Scientist: The target is a toprim domain-containing protein from Bacteroides: MDRRQSSVLVFEGFMDYLSYLALKKGQAVPDCVVLNSVANLPKAVDILRSYGQVCCFLDNDEAGRKAVEDIGRQCEKVIDKAVHYLPHKDLNEFLQERIKSSLADRTKLGQACG

The starting antibody Fv, numbered sequentially along each chain, is: VH: QVQLQQPGAELVKPGASVKLSCKASGYTFTKYSMNWVKQRPGQGLEWIGNVYVINGSTNYNEKFKNKATLTVDTSSSTAYMQLSSLTSDDSAFYYCVRGDYAGLPYWGQGTLVTVSA VL: EIVMTQAAPSVPVTPGESVSISCRSSKSLNFLDLFDLLNWFLQRPGQSPQLLIYRASNRFSGVPDRFSGSGSETAFTLRTSRVEAEDVGVYYCMQSDEYPYTFGSGTKLELK

Colleague: All structures and binding effects here come from computation, not measurement.

Scientist: Round one is H:S57T/L:F35I, with H: and L: marking the binder's heavy and light chains and target residues left unprefixed. H:S57 hydrogen-bonds to E69, and L:F35 lies against F94 and R98. What does this do to the strength of the complex?

Colleague: It is predicted to weaken it, so the start remains the incumbent, our best so far. No reliable binding geometry emerges, and neither mutation can be singled out.

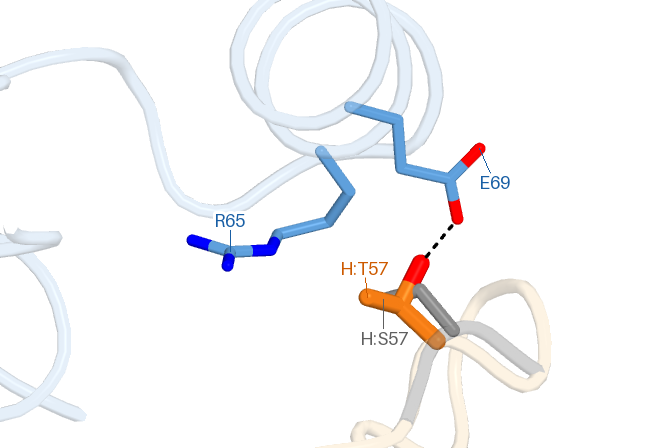
H:S57T near R65 and E69, with the old side chain gray, the new one orange and target residues blue. Each close-up shows one of several predicted models, with close polar atoms joined by dashes; some don't hold up in repeat predictions, and the text doesn't count them.

Scientist: Next is H:S33F/H:I54L/L:L34F. H:S33 grazes L86, H:I54 meets D61, E62 and R65, and L:L34 touches L23 and hydrogen-bonds to R98 through its backbone. Would this disrupt binding?

Colleague: Yes, severely, in the prediction. The model settles on no trustworthy pose, so contacts cannot tell us why.

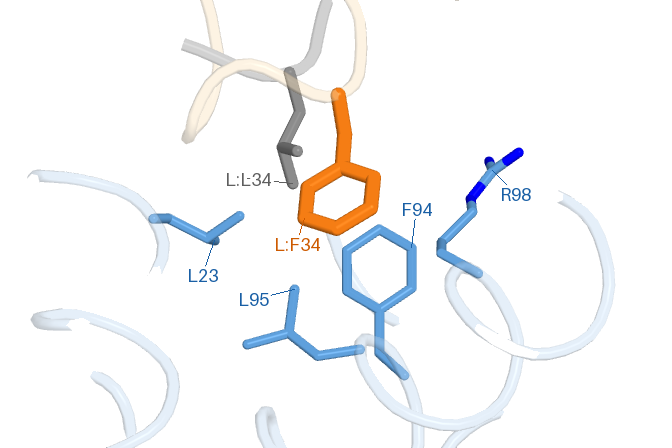
L:L34F with L23, F94, L95 and R98.

Scientist: H:Y101, in CDR-H3, touches P87 and F94 and shares a backbone hydrogen bond with L86. L:L32 sits against Y20, F57 and L91. Does H:Y101L/L:L32W cost us anything?

Colleague: Yes, a great deal of predicted binding. The placement is uncertain, though losing one ring or crowding in another could be responsible.

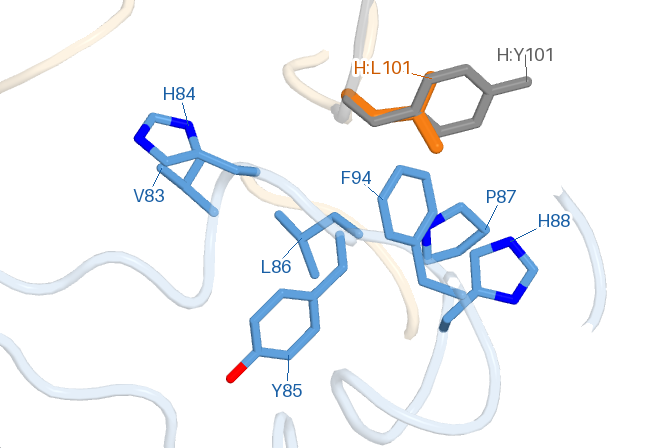
H:Y101L beside target residues V83 through H88 and F94.

Scientist: Does H:S57V alone, replacing the serine that bonds to E69, make a better binder?

Colleague: No, a worse one by prediction, with no dependable pose. Valine lacks a hydroxyl, so it may suit that charged surface poorly.

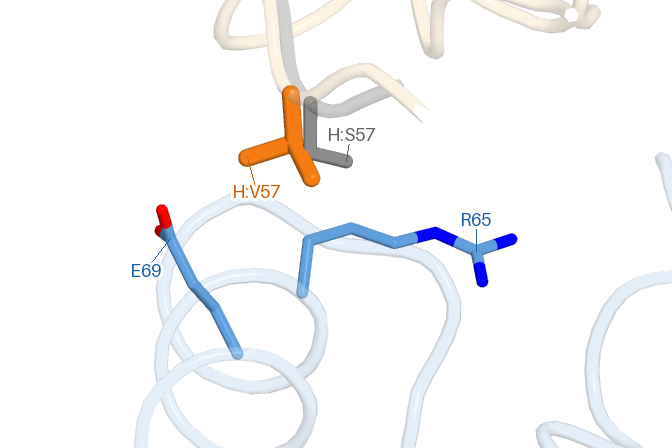
H:S57V with R65 and E69.

Scientist: L:L37, in CDR-L1, rests against H84. What does L:L37P do to the complex?

Colleague: It strengthens it in the model and becomes the incumbent. Proline still touches H84, and L:D97 gains a backbone hydrogen bond to K81, although CDR-H3 loses some contact with L86 and P87. Proline restricts the backbone, so it may hold the loop in a useful shape.

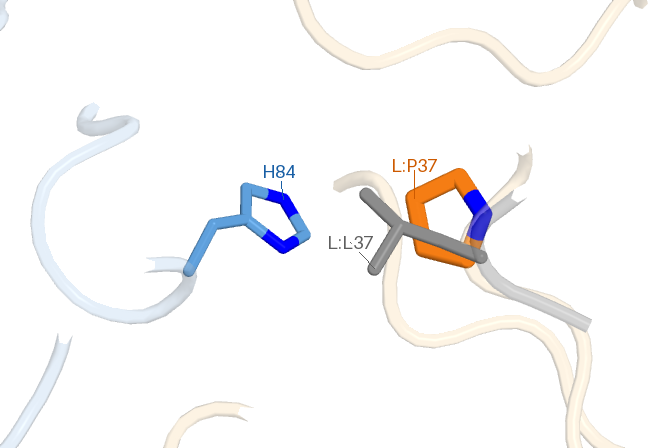
L:L37P beside H84.

Scientist: In this incumbent, H:Y52 touches R65, H:I54 touches D61, and L:L34 touches L23. Would H:Y52G/H:I54V/L:L34I disrupt binding?

Colleague: Yes, predicted binding suffers. Valine reaches D61 and E62 and isoleucine keeps L23, but glycine makes no lasting contact. The missing ring is a plausible cause, though it isn't isolated.

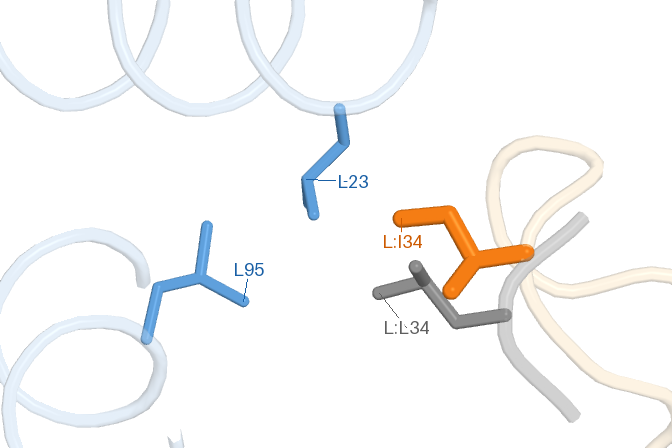
L:L34I with L23 and L95.

Scientist: In CDR-H2, H:N55 lies against R65, while H:S57 now only brushes R65 and E69. Does H:N55A/H:S57T cost us anything?

Colleague: No, it gains predicted binding, and both mutations carry forward. Alanine nestles against E62, R65 and K66, and threonine against R65, K66 and E69. Compact side chains may let the loop sit closer to this helix. H:S57T also appeared in the losing first round, so its company may matter.

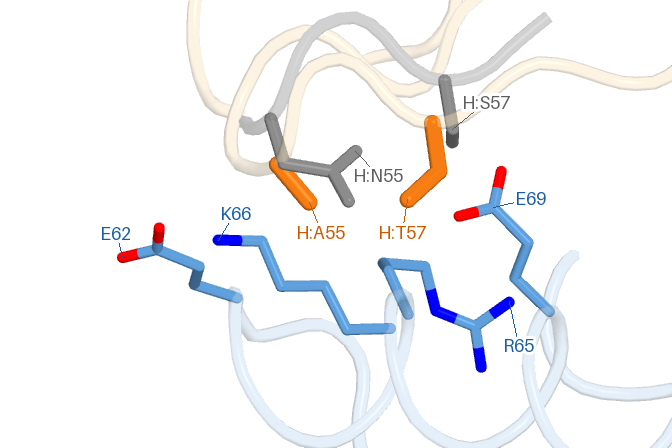
H:N55A/H:S57T with E62, R65, K66 and E69.

Scientist: H:Y101 now holds L86 through a backbone hydrogen bond. Does H:Y101R make a better binder?

Colleague: No, the prediction is worse. Arginine keeps that bond and touches H84, H88 and F94, so added contacts don't explain the result. This partly nonpolar patch may prefer a ring to a charge.

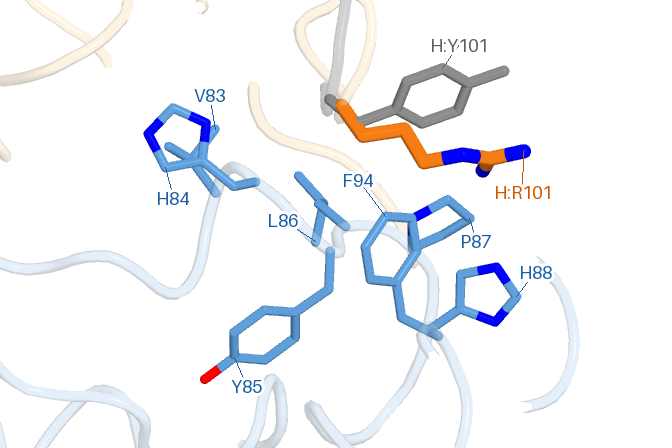
H:Y101R beside target residues V83 through H88 and F94.

Scientist: H:Y52 touches R65 and L86. L:D97 has a salt bridge to K81 and a backbone bond to H84, and L:E98 touches I79. What does H:Y52H/L:D97N/L:E98D do to the complex?

Colleague: The computed complex weakens. Histidine hydrogen-bonds to N60 and keeps R65, but leaves L86. Asparagine keeps the backbone bond, while the K81 salt bridge passes to L:D98. Lost nonpolar contact with L86 and I79 may outweigh the new polar bonds.

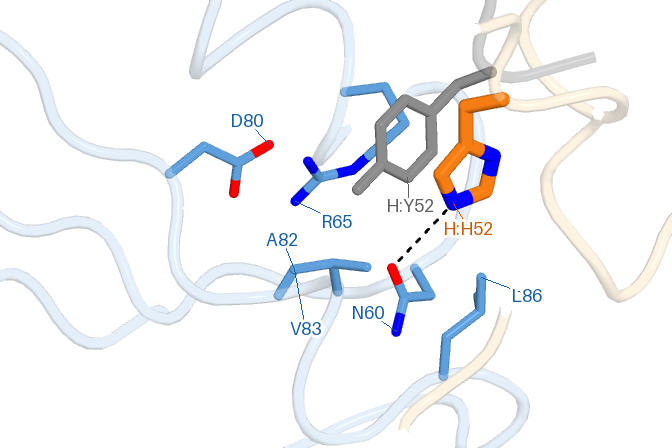
H:Y52H with N60, R65, D80, A82, V83 and L86.

Scientist: L:F35 now rests on H84, and L:D97 pairs with K81. Would L:F35I/L:D97A disrupt binding?

Colleague: Yes, according to the model. Isoleucine only skims R98, and alanine keeps the backbone bond to H84 but cannot form a salt bridge. Either loss could matter.

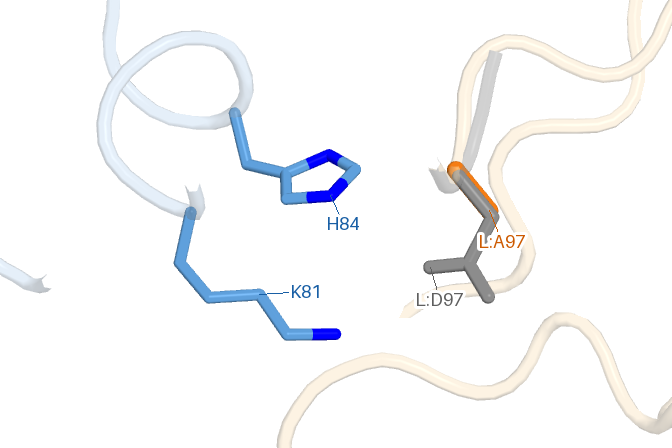
L:D97A with K81 and H84.

Scientist: H:K31 lightly brushes L86 and P87, as H:D100 does V83 and L86. Does H:K31M/H:D100M cost us anything?

Colleague: Yes, the predicted loss is large. Both methionines reach P87, while L:F35 and L:R55 let go of H84. Other contacts form, however, so the size of the drop is unexplained.

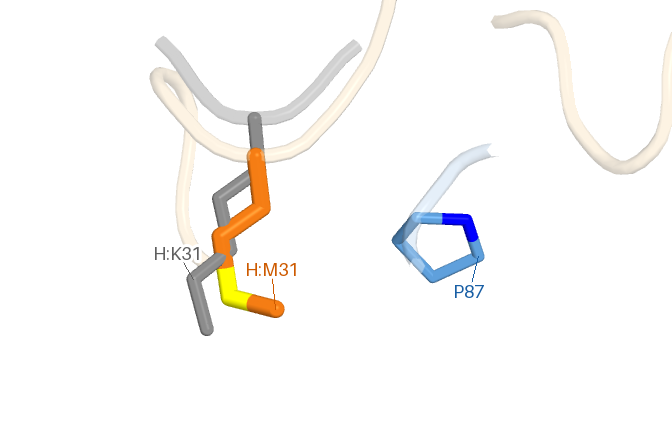
H:K31M beside P87.

Scientist: H:Y52 touches R65 and L86, L:F31 meets F57, K81, H84 and Y85, and L:S96 bonds to H84 through its backbone. Does H:Y52F/L:F31H/L:S96W make a better binder?

Colleague: Yes, it is predicted to, and it becomes the incumbent. H:F52 adds V83, L:W96 covers V83 and H84, and H:Y101 settles against Y85, L86 and F94. L:H31 has no persistent contact. Aromatic burial around V83 may drive the gain, but the mutations came together.

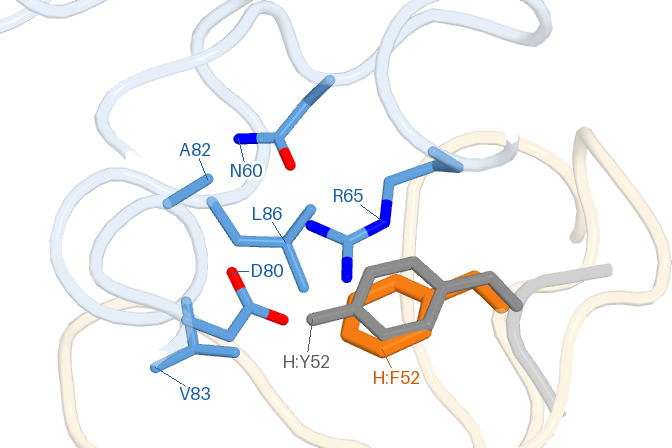
H:Y52F with N60, R65, D80, A82, V83 and L86.

Scientist: H:A55 sits against E62, R65 and K66, L:L34 against Y20 and L23, and L:F35 against H84 and F94. What does H:A55D/L:L34S/L:F35Y do to the complex?

Colleague: It sharply weakens it in the prediction. Aspartate forms a salt bridge with R65, but H:I54 leaves D61 and E62, perhaps because those acids repel the new charge. Serine shifts to K24 and tyrosine to L23, giving up the old contacts, which may also hurt.

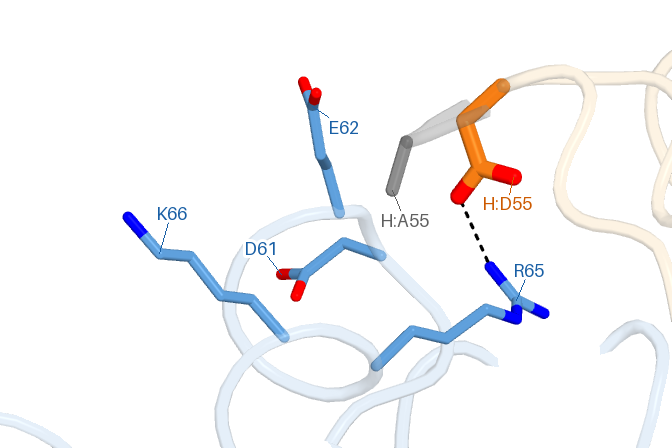
H:A55D with D61, E62, R65 and K66.

Scientist: L:W96, in CDR-L3, covers V83 and H84. Would L:W96D disrupt binding?

Colleague: Yes, modelled binding falls. Aspartate offers just a backbone bond to H84, and L:Y99 loses its hydrogen bond to D80. This lone mutation suggests that the ring's coverage matters, though the added charge may also be unwelcome.

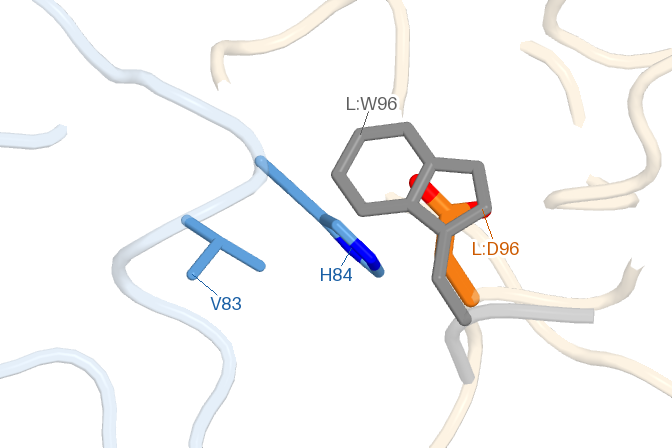
L:W96D with V83 and H84.

Scientist: L:R59 has no regular target partner, and L:D97 pairs with K81. Does L:R59G/L:D97E cost us anything?

Colleague: No cost; predicted binding holds, and the incumbent stays. Glycine makes no steady contact either, and glutamate keeps the salt bridge, suggesting that charge matters more than length there.

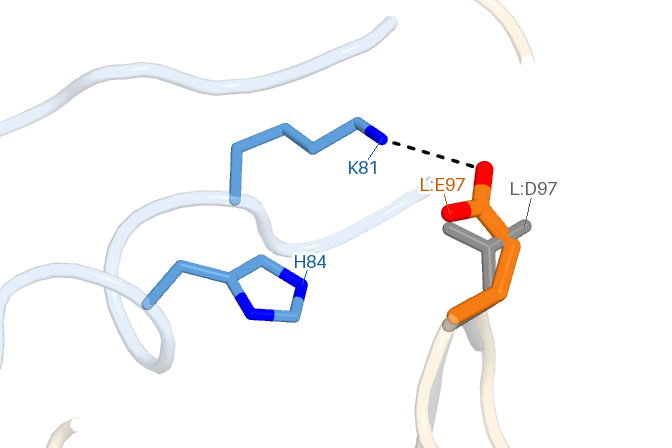
L:D97E with K81 and H84.

Scientist: H:F52 touches R65, V83 and L86, H:D100 grazes V83, L86 and P87, and L:E98 touches I79 and pairs with K77. Does H:F52Q/H:D100Q/L:E98I make a better binder?

Colleague: No, a worse one in the model. H:Q100 meets L86, but H:Q52 retains only R65, and L:I98 keeps I79 without the salt bridge. Losing the ring or the charge could account for it.

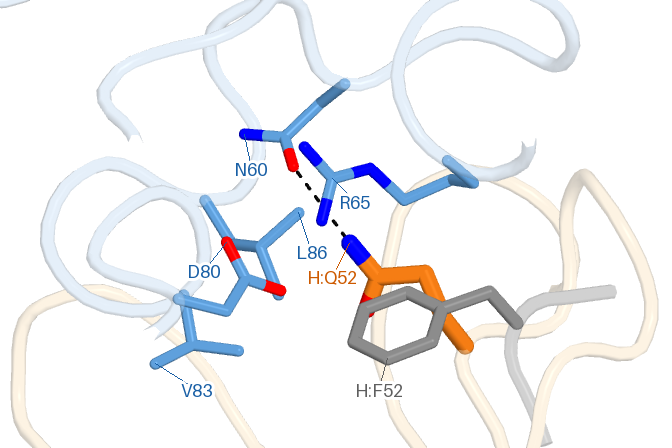
H:F52Q with N60, R65, D80, V83 and L86.

Scientist: Which design comes out best overall?

Colleague: The one carrying H:Y52F/H:N55A/H:S57T/L:F31H/L:L37P/L:S96W. It is predicted to bind far better than the start, with a confidently modelled interface: VH: QVQLQQPGAELVKPGASVKLSCKASGYTFTKYSMNWVKQRPGQGLEWIGNVFVIAGTTNYNEKFKNKATLTVDTSSSTAYMQLSSLTSDDSAFYYCVRGDYAGLPYWGQGTLVTVSA VL: EIVMTQAAPSVPVTPGESVSISCRSSKSLNHLDLFDPLNWFLQRPGQSPQLLIYRASNRFSGVPDRFSGSGSETAFTLRTSRVEAEDVGVYYCMQWDEYPYTFGSGTKLELK

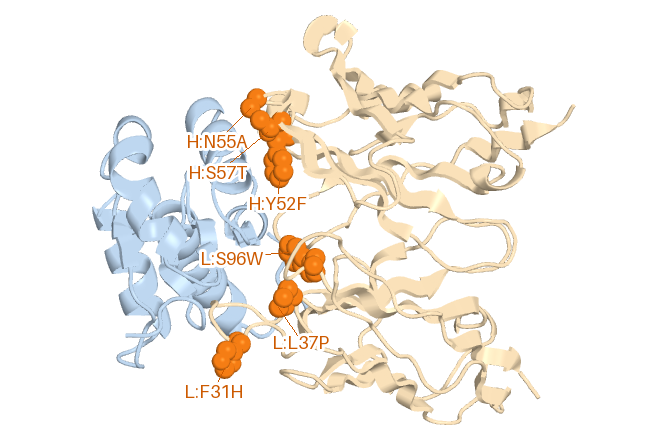
The whole final complex, with the target pale blue, the binder pale orange and side chains that differ from the start as orange spheres.

Scientist: So what does this target want from a binder?

Colleague: The predictions favor aromatic rings around V83 through L86 and nearby F94, supplied by H:F52, H:Y101, L:F35 and L:W96, with L:P37 beside H84. They favor compact, uncharged H:A55 and H:T57 against the helix from E62 to E69, and nonpolar L:L34 against Y20 and L23. Acids at L:97 and L:98 suit K81 and K77, and either aspartate or glutamate appears to serve at L:97.

They disfavor a charge in place of H:Y101 or L:W96, and valine at H:57. Less certainly, because those mutations came in groups, they disfavor giving up the six-membered ring at H:52, placing an acid at H:55, or putting methionines at H:31 and H:100.